Mutations in a minibinder against a Corynebacterium L,D-transpeptidase

The target was an L,D-transpeptidase from Corynebacterium.

Target sequence: LEPRALAVDVDARPRPEPCPASARACVDIDGQRTWLQEGGQVSYGPVQISSGSPGPDTETPRGSFRVTYKVRDEISREFNNAPMPYAVYFTYNSHAFHEGNPNVPSAGCIHLSHDAAVTFFDSLQPGDEVFIY

Starting binder sequence: SFEEELERYEREMEQVDPDDPQAKQEFLRRARDFFRRAAAAGGFSAEFKQRLRVFMFQLFQLFMSRRERRRQADEVQRLDRALD

Co-folded model of the target and the binder:
């Protein structure tokens, strides 16, 4: 037998296959879940989300994105000054994680419950990869 | 330099007349061309890349509708990846 030490694999929550290890946040649109990860290991979540309604004007885009901008007390002019607490933007078309009702579809953003929204806001930084599948 | 050019675009963005659609479109065209040139050049510090991304985010938020931003999404995302 090889003397190679068995790694103690704390593998309670491995990331689902499509999400690359490089991503800090992963979103599973069909499963309506999101999580944070570090070095390919889940560090928070998964938690329930809601995302955009189907359709070209409302669906949440899939792919690899970078966090662009964060606003703790965001107000959306596009949606009649609707509050978007703890907004973490990841596209140039105003898609963000933010606090909202995860049981109600959005116009493209990802709704997180309060605790998840705070955690994502505090954990994600500009330039971090967000992968959405 | 790209840094001096970005500073000039940032300042100009504050001065574009919001009621002049032609001035907006002309500024958008020049700013997107600048972003394209920066993405092709590459080699920037992480700090400068962040400034570029913030500028482009703000530009799109201030001057484009959601539908217009969607039409640009694939190109802008490709250019963003090229910055890396």
């Amino acid at each position: 037998l090889e003397p190679r030490a068995l790694a103690v694999d704390v593998d309670a929550r491995p990331r689902p296959e499509p999400c690359p290890a490089s991503a800090r946040a992963c979103v599973d649109i069909d499963g309506q879940r999101t999580w944070l990860q570090e070095g390919g290991q889940v560090s928070y979540g998964p938690v329930q989300i809601s995302s955009g309604s189907p359709g070209p004007d409302t669906e949440t885009p899939r792919g690899s994105f970078r966090v662009t901008y964060k606003v703790r007390d965001e107000i959306s002019r596009e949606f009649n000054n609707a509050p978007m607490p703890y907004a973490v933007y990841f596209t140039y078309n105003s898609h963000a994680f933010h606090e909202g009702n995860p049981n109600v579809p959005s116009a493209g953003c990802i709704h997180l419950s309060h605790d998840a929204a705070v955690t994502f806001f505090d954990s994600l930084q500009p330039g971090d990869e967000v992968f959405i599948y | 330099s790209f840094e001096e050019e970005l500073e000039r675009y940032e300042r100009e963005m504050e001065q574009v007349d919001p009621d002049d659609p032609q001035a907006k479109q002309e500024f958008l065209r020049r700013a997107r061309d600048f972003f394209r040139r920066a993405a092709a050049a590459g080699g920037f510090s992480a700090e400068f890349k962040q400034r570029l991304r913030v500028f482009m985010f703000q530009l799109f938020q201030l001057f484009m509708s959601r539908r217009e931003r969607r039409r640009q999404a694939d190109e802008v995302q490709r250019l963003d990846r090229a910055l890396d």

All structures and binding changes described here were predicted computationally, not measured.

1. The binder mutation F57W was predicted to be tolerated, and the starting design remained the running best. Phe57, on binder helix 3, lay against target Tyr69, Tyr89 and Tyr92. Tryptophan kept these aromatic contacts and also reached target Thr68, while binder Arg70 lost its packing against target Asp57. The tyrosine cluster appeared to accept a larger ring without rewarding it.

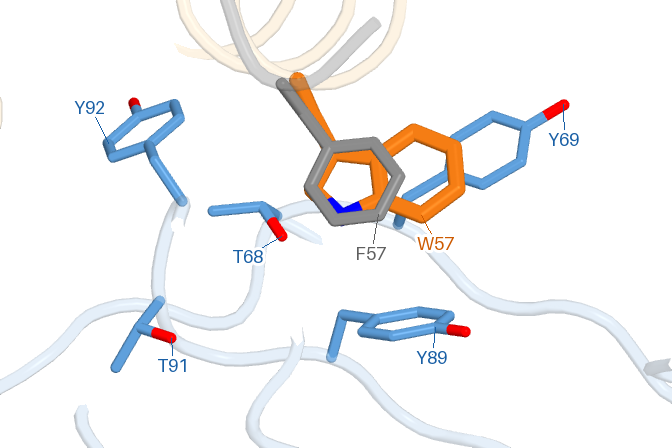
F57W is shown with target Thr68, Tyr69, Tyr89, Thr91 and Tyr92, with the old side chain gray, the new one orange and target residues blue. Here and below, any dashes link polar atoms that lie close in one sampled model; a bond that most other predictions lack is treated as absent in the text.

2. R53V gave a much poorer predicted binder and was discarded. Arg53, on binder helix 3, had rested against target Tyr92 despite the like charge of target Arg66 nearby. The mutant could not be placed reliably on the target, so its contacts were unknown. Valine removed the possible repulsion but may have been too short to cover the same surface.

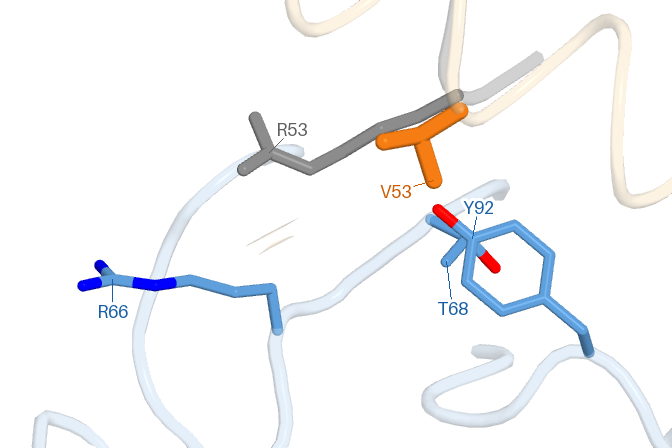
R53V is overlaid on the earlier design's pose, beside target Arg66, Thr68 and Tyr92.

3. F57L+R67L+D80E ranked far worse than the running best and was dropped, with no dependable binding pose. Leucine removed the binder's ring from the tyrosine cluster, and glutamate lengthened the helix 4 side chain that had hydrogen-bonded to target Tyr92. Binder Arg67 had made no persistent contact, making the other two mutations likelier causes, although none was isolated.

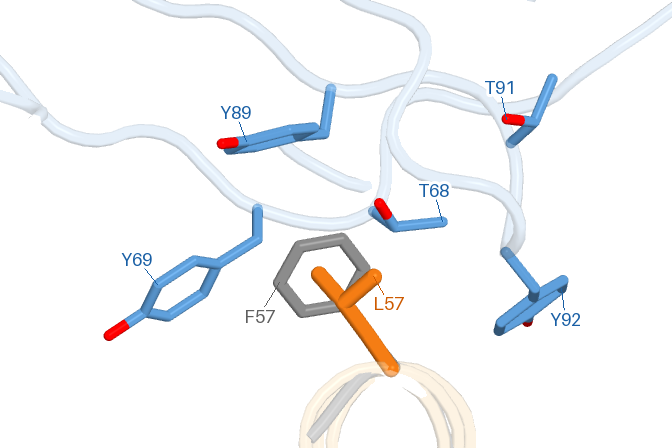
F57L is overlaid on the earlier design's pose, among target Tyr69, Tyr89 and Tyr92.

4. Predicted affinity was much lower for R70M+Q77N+D80R, which was rejected. On binder helix 4, Arg70 had formed a salt bridge with target Asp57 and a hydrogen bond to the target Pro56 backbone, Gln77 had touched target Phe65, and Asp80 had bonded to target Tyr92. The mutant's placement was uncertain. Losing one charge, reversing another and shortening the amide side chain could each have contributed.

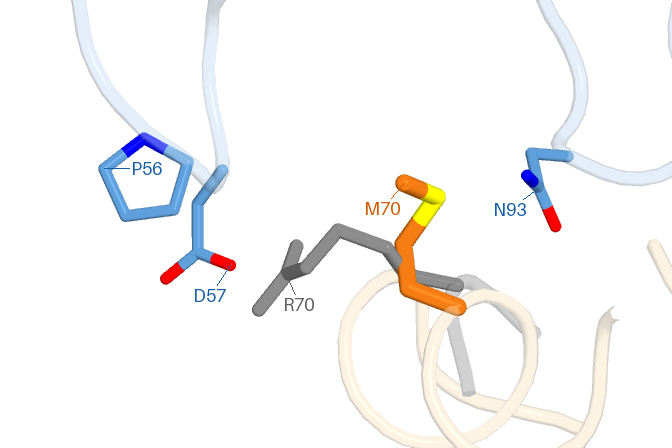
R70M is shown with target Pro56, Asp57 and Asn93.

5. Q50N was predicted to be advantageous, and this mutant became the running best. Gln50, on binder helix 3, had simply rested against target Pro126. Asparagine kept that contact and added hydrogen bonds to the backbone of target Pro126 and Gly127. Being one methylene shorter probably positioned its amide better against the main chain.

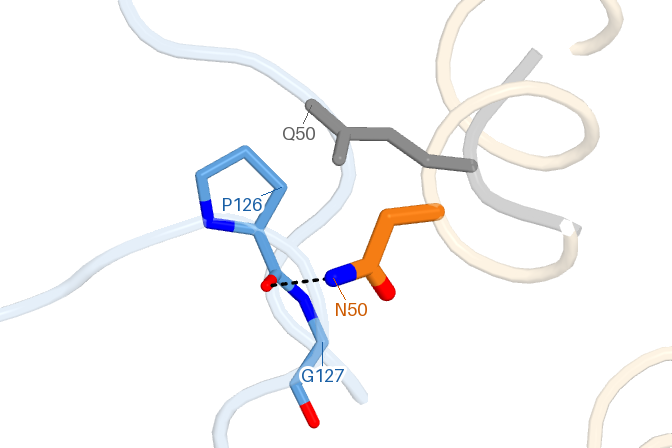
Q50N is shown with target Pro126 and Gly127.

6. Adding V54T+R69K+V76A gave much higher predicted affinity, and all three mutations were carried forward. On binder helix 3, Thr54 retained valine's contact with target Tyr69 and, having a hydroxyl, gained a hydrogen bond to the target Thr68 backbone. On helix 4, Lys69 preserved the salt bridge to target Glu78 and the hydrogen bond to target Ser94, but lost arginine's contacts with target Asn93. Binder Ala76 still touched target Tyr92, and its smaller size may have let the helix sit more comfortably. This mutant could not apportion the gain.

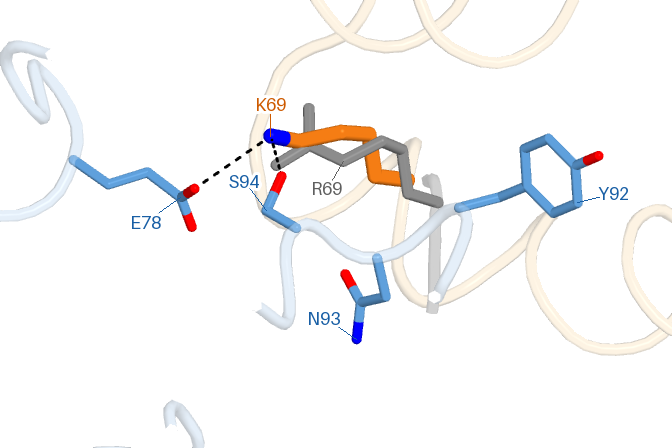
R69K is shown with target Glu78, Tyr92, Asn93 and Ser94.

7. R53K+M56V was predicted to be severely damaging and was not kept. In the running best, binder Arg53 lay against target Arg66, and Met56, a turn further along helix 3, against target Tyr92. No reliable complex emerged for the mutant. Keeping a positive charge was insufficient in this pair; the loss of arginine's flat guanidinium group, methionine's reach or both may have mattered.

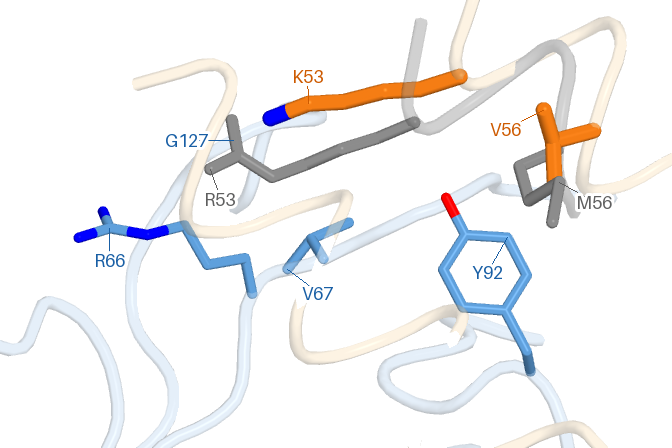
R53K+M56V is shown with target Arg66, Val67, Tyr92 and Gly127.

8. A38V+K69R+D74R left predicted affinity about the same, and the running best stood. Binder positions 38, on helix 2, and 74, on helix 4, had no consistent target contact before or after mutation. Binder Arg69 maintained the bonds to target Glu78 and Ser94 and added packing against target Asn93, while binder Arg66 lost contact with target Phe79.

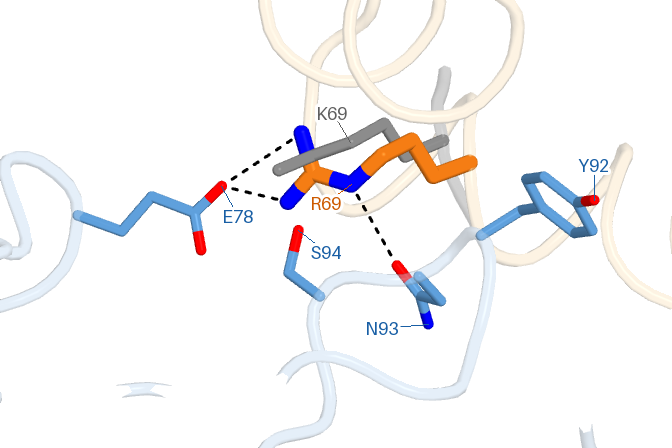
K69R is shown with target Glu78, Tyr92, Asn93 and Ser94.

9. R67E was predicted to be tolerated but was not adopted. Neither arginine nor glutamate at this site on binder helix 4 engaged the target persistently, which probably explained why even a charge reversal made little difference.

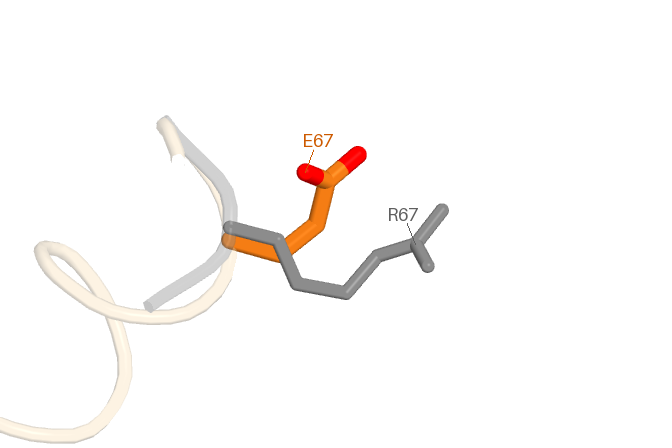
R67E is shown with no target residue close enough to be drawn.

10. K69R alone ranked level with the running best, so lysine was retained. Both side chains formed a salt bridge with target Glu78 and a hydrogen bond with target Ser94, and arginine's extra contact with target Asn93 brought no predicted benefit. Either long cation seemed to serve, suggesting that the gain in mutant 6 owed more to V54T, V76A or both.

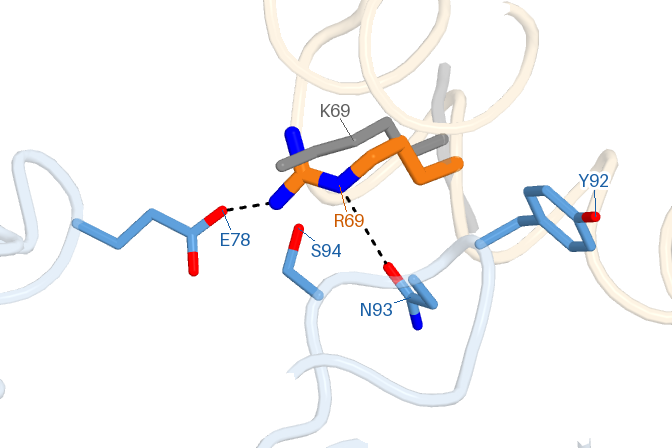
K69R is shown beside target Glu78, Tyr92, Asn93 and Ser94.

11. Q58L+Q72A produced a better predicted binder, which became the running best. Gln58, on binder helix 3, had both touched and hydrogen-bonded to target Tyr69. Leucine gave up the bond but kept the packing, and its nonpolar surface may have suited the ring better. Position 72, on binder helix 4, made no lasting target contact with either side chain, although alanine could have helped by favoring the helix. The two effects were not separated.

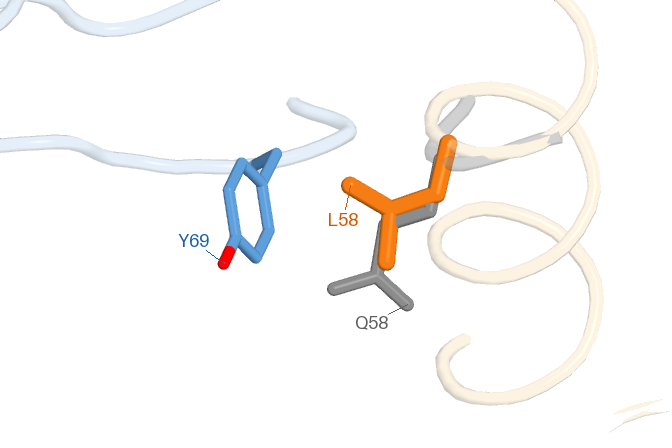
Q58L is shown with target Tyr69.

12. F60W+R66A lowered predicted affinity and was discarded. On binder helix 3, Trp60 contacted target Tyr92 as phenylalanine had. On helix 4, binder Arg66 had hydrogen-bonded to the target Asp57 backbone and lain across target Glu78 and Phe79, whereas alanine reached only Glu78. Binder Arg81 also lost its bond to the target Ser64 backbone. These losses offered a plausible explanation, but a cost from the bulkier tryptophan could not be excluded.

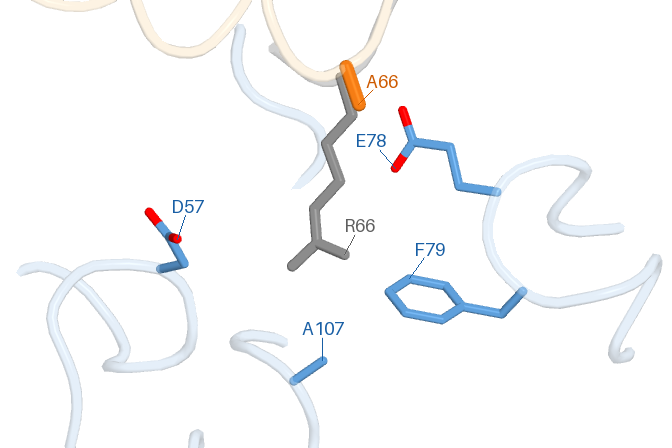
Binder R66A is shown with target Asp57, Glu78, Phe79 and Ala107.

13. R53L+K69H ranked far worse and was rejected, its binding orientation unresolved. Leucine replaced the binder arginine lying against target Arg66. Histidine, shorter than lysine and mostly neutral, was unlikely to sustain the salt bridge to target Glu78. Either could have been responsible, although the result matched both earlier mutants lacking Arg53.

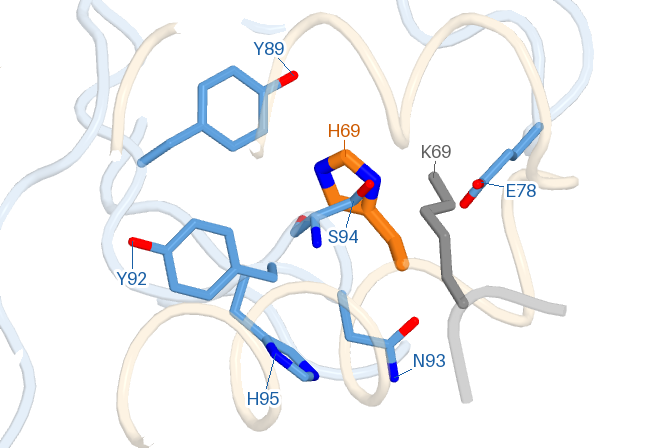
K69H is overlaid on the earlier design's pose, near target Glu78, Tyr89, Tyr92, Asn93, Ser94 and His95.

14. Predicted affinity was essentially unchanged by T54V+M56I, which was not carried forward. Binder Val54 lost the hydrogen bond to target Thr68, stayed against target Tyr69 and gained contact with target Pro126. Binder Ile56 met target Tyr92 as methionine had, and binder Arg81 lost its bond to target Ser64. Both hydrogen bonds thus seemed dispensable here. Together with mutant 10, this pointed indirectly to V76A as the main contributor in mutant 6.

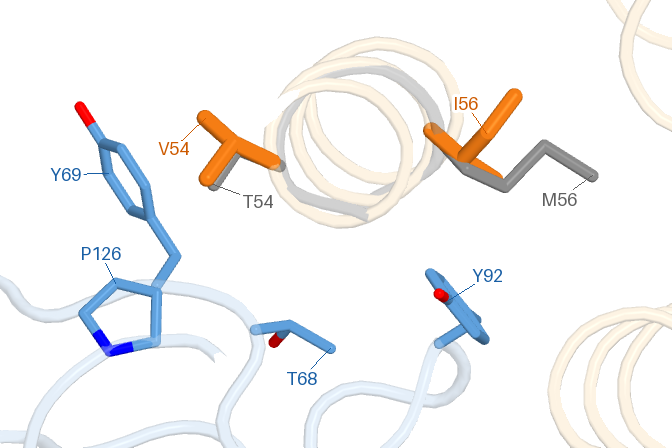
T54V+M56I is shown with target Thr68, Tyr69, Tyr92 and Pro126.

15. N50Q+A76I was a much poorer predicted binder and was dropped. Binder Gln50 kept the packing and backbone hydrogen bond at target Pro126, and binder Ile76 still touched target Tyr92. Only the bond from binder Gln77 to the target Ser64 backbone disappeared, so the contacts explained little of the decline. Isoleucine may have crowded Tyr92, while N50Q undid a mutation previously predicted to help.

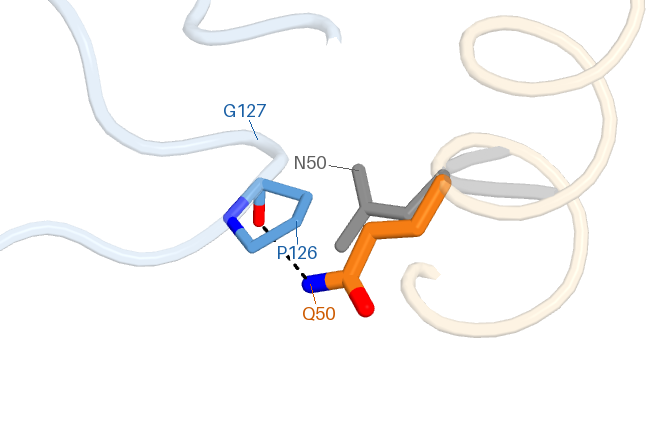
N50Q is shown with target Pro126 and Gly127.

16. F57L+L58M was predicted to be strongly damaging, leaving the running best unchanged. Binder Phe57 had contacted target Thr68, Tyr69, Tyr89 and Tyr92, with neighboring binder Leu58 also against Tyr69. No trustworthy pose was obtained for the mutant. As in mutant 3, leucine may have filled the aromatic site poorly, but F57L was never examined alone.

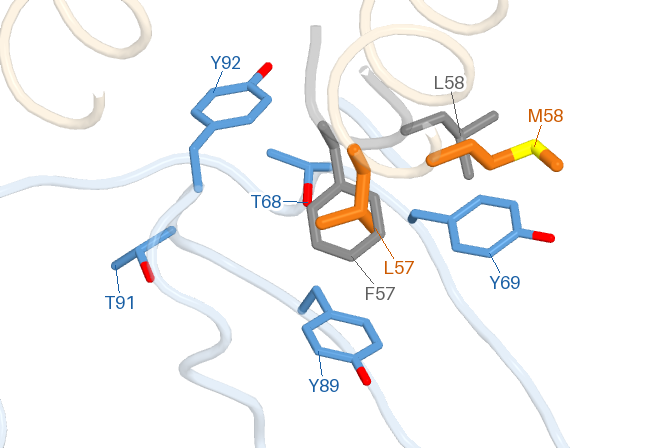
F57L+L58M is shown with target Thr68, Tyr69, Tyr89, Thr91 and Tyr92.

The best design overall was mutant 11, which carried Q50N+V54T+Q58L+R69K+Q72A+V76A. It was a far better predicted binder than the starting design, and its interface was modelled with confidence.

Final binder sequence: SFEEELERYEREMEQVDPDDPQAKQEFLRRARDFFRRAAAAGGFSAEFKNRLRTFMFLLFQLFMSRREKRRAADEAQRLDRALD

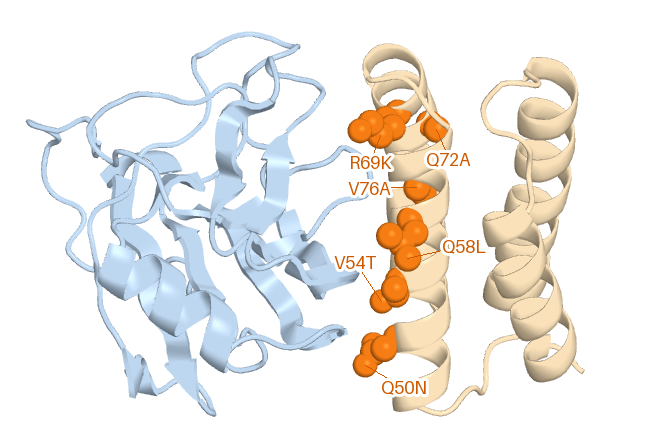
The whole final complex is shown with the target pale blue, the binder pale orange and side chains that differ from the start as orange spheres.

The predictions favored a binder whose helices 3 and 4 covered target Tyr69, Tyr89 and Tyr92. This called for an aromatic residue at binder position 57, either phenylalanine or tryptophan, supported by Phe60, methionine or isoleucine at 56, and threonine or valine at 54. Leu58 against target Tyr69 and a small Ala76 against target Tyr92 also appeared favorable, although each arrived with other mutations.

Around this center, the predictions favored binder Asn50 against the backbone at target Pro126, arginine at binder position 53, and lysine or arginine at 69 opposite target Glu78. The best design also retained binder Arg66 and Arg70 at target Asp57, binder Gln77 at target Ser64 and Phe65, binder Asp80 at target Tyr92, and binder Asp84 paired with target Arg66. The clearest change to avoid was replacing binder Arg53, despite its like-charged neighbor. On evidence from combined mutations only, the predictions also disfavored leucine at binder position 57, alanine at 66, histidine at 69, a bulky residue at 76, and disruption of the polar contacts at 70 and 80.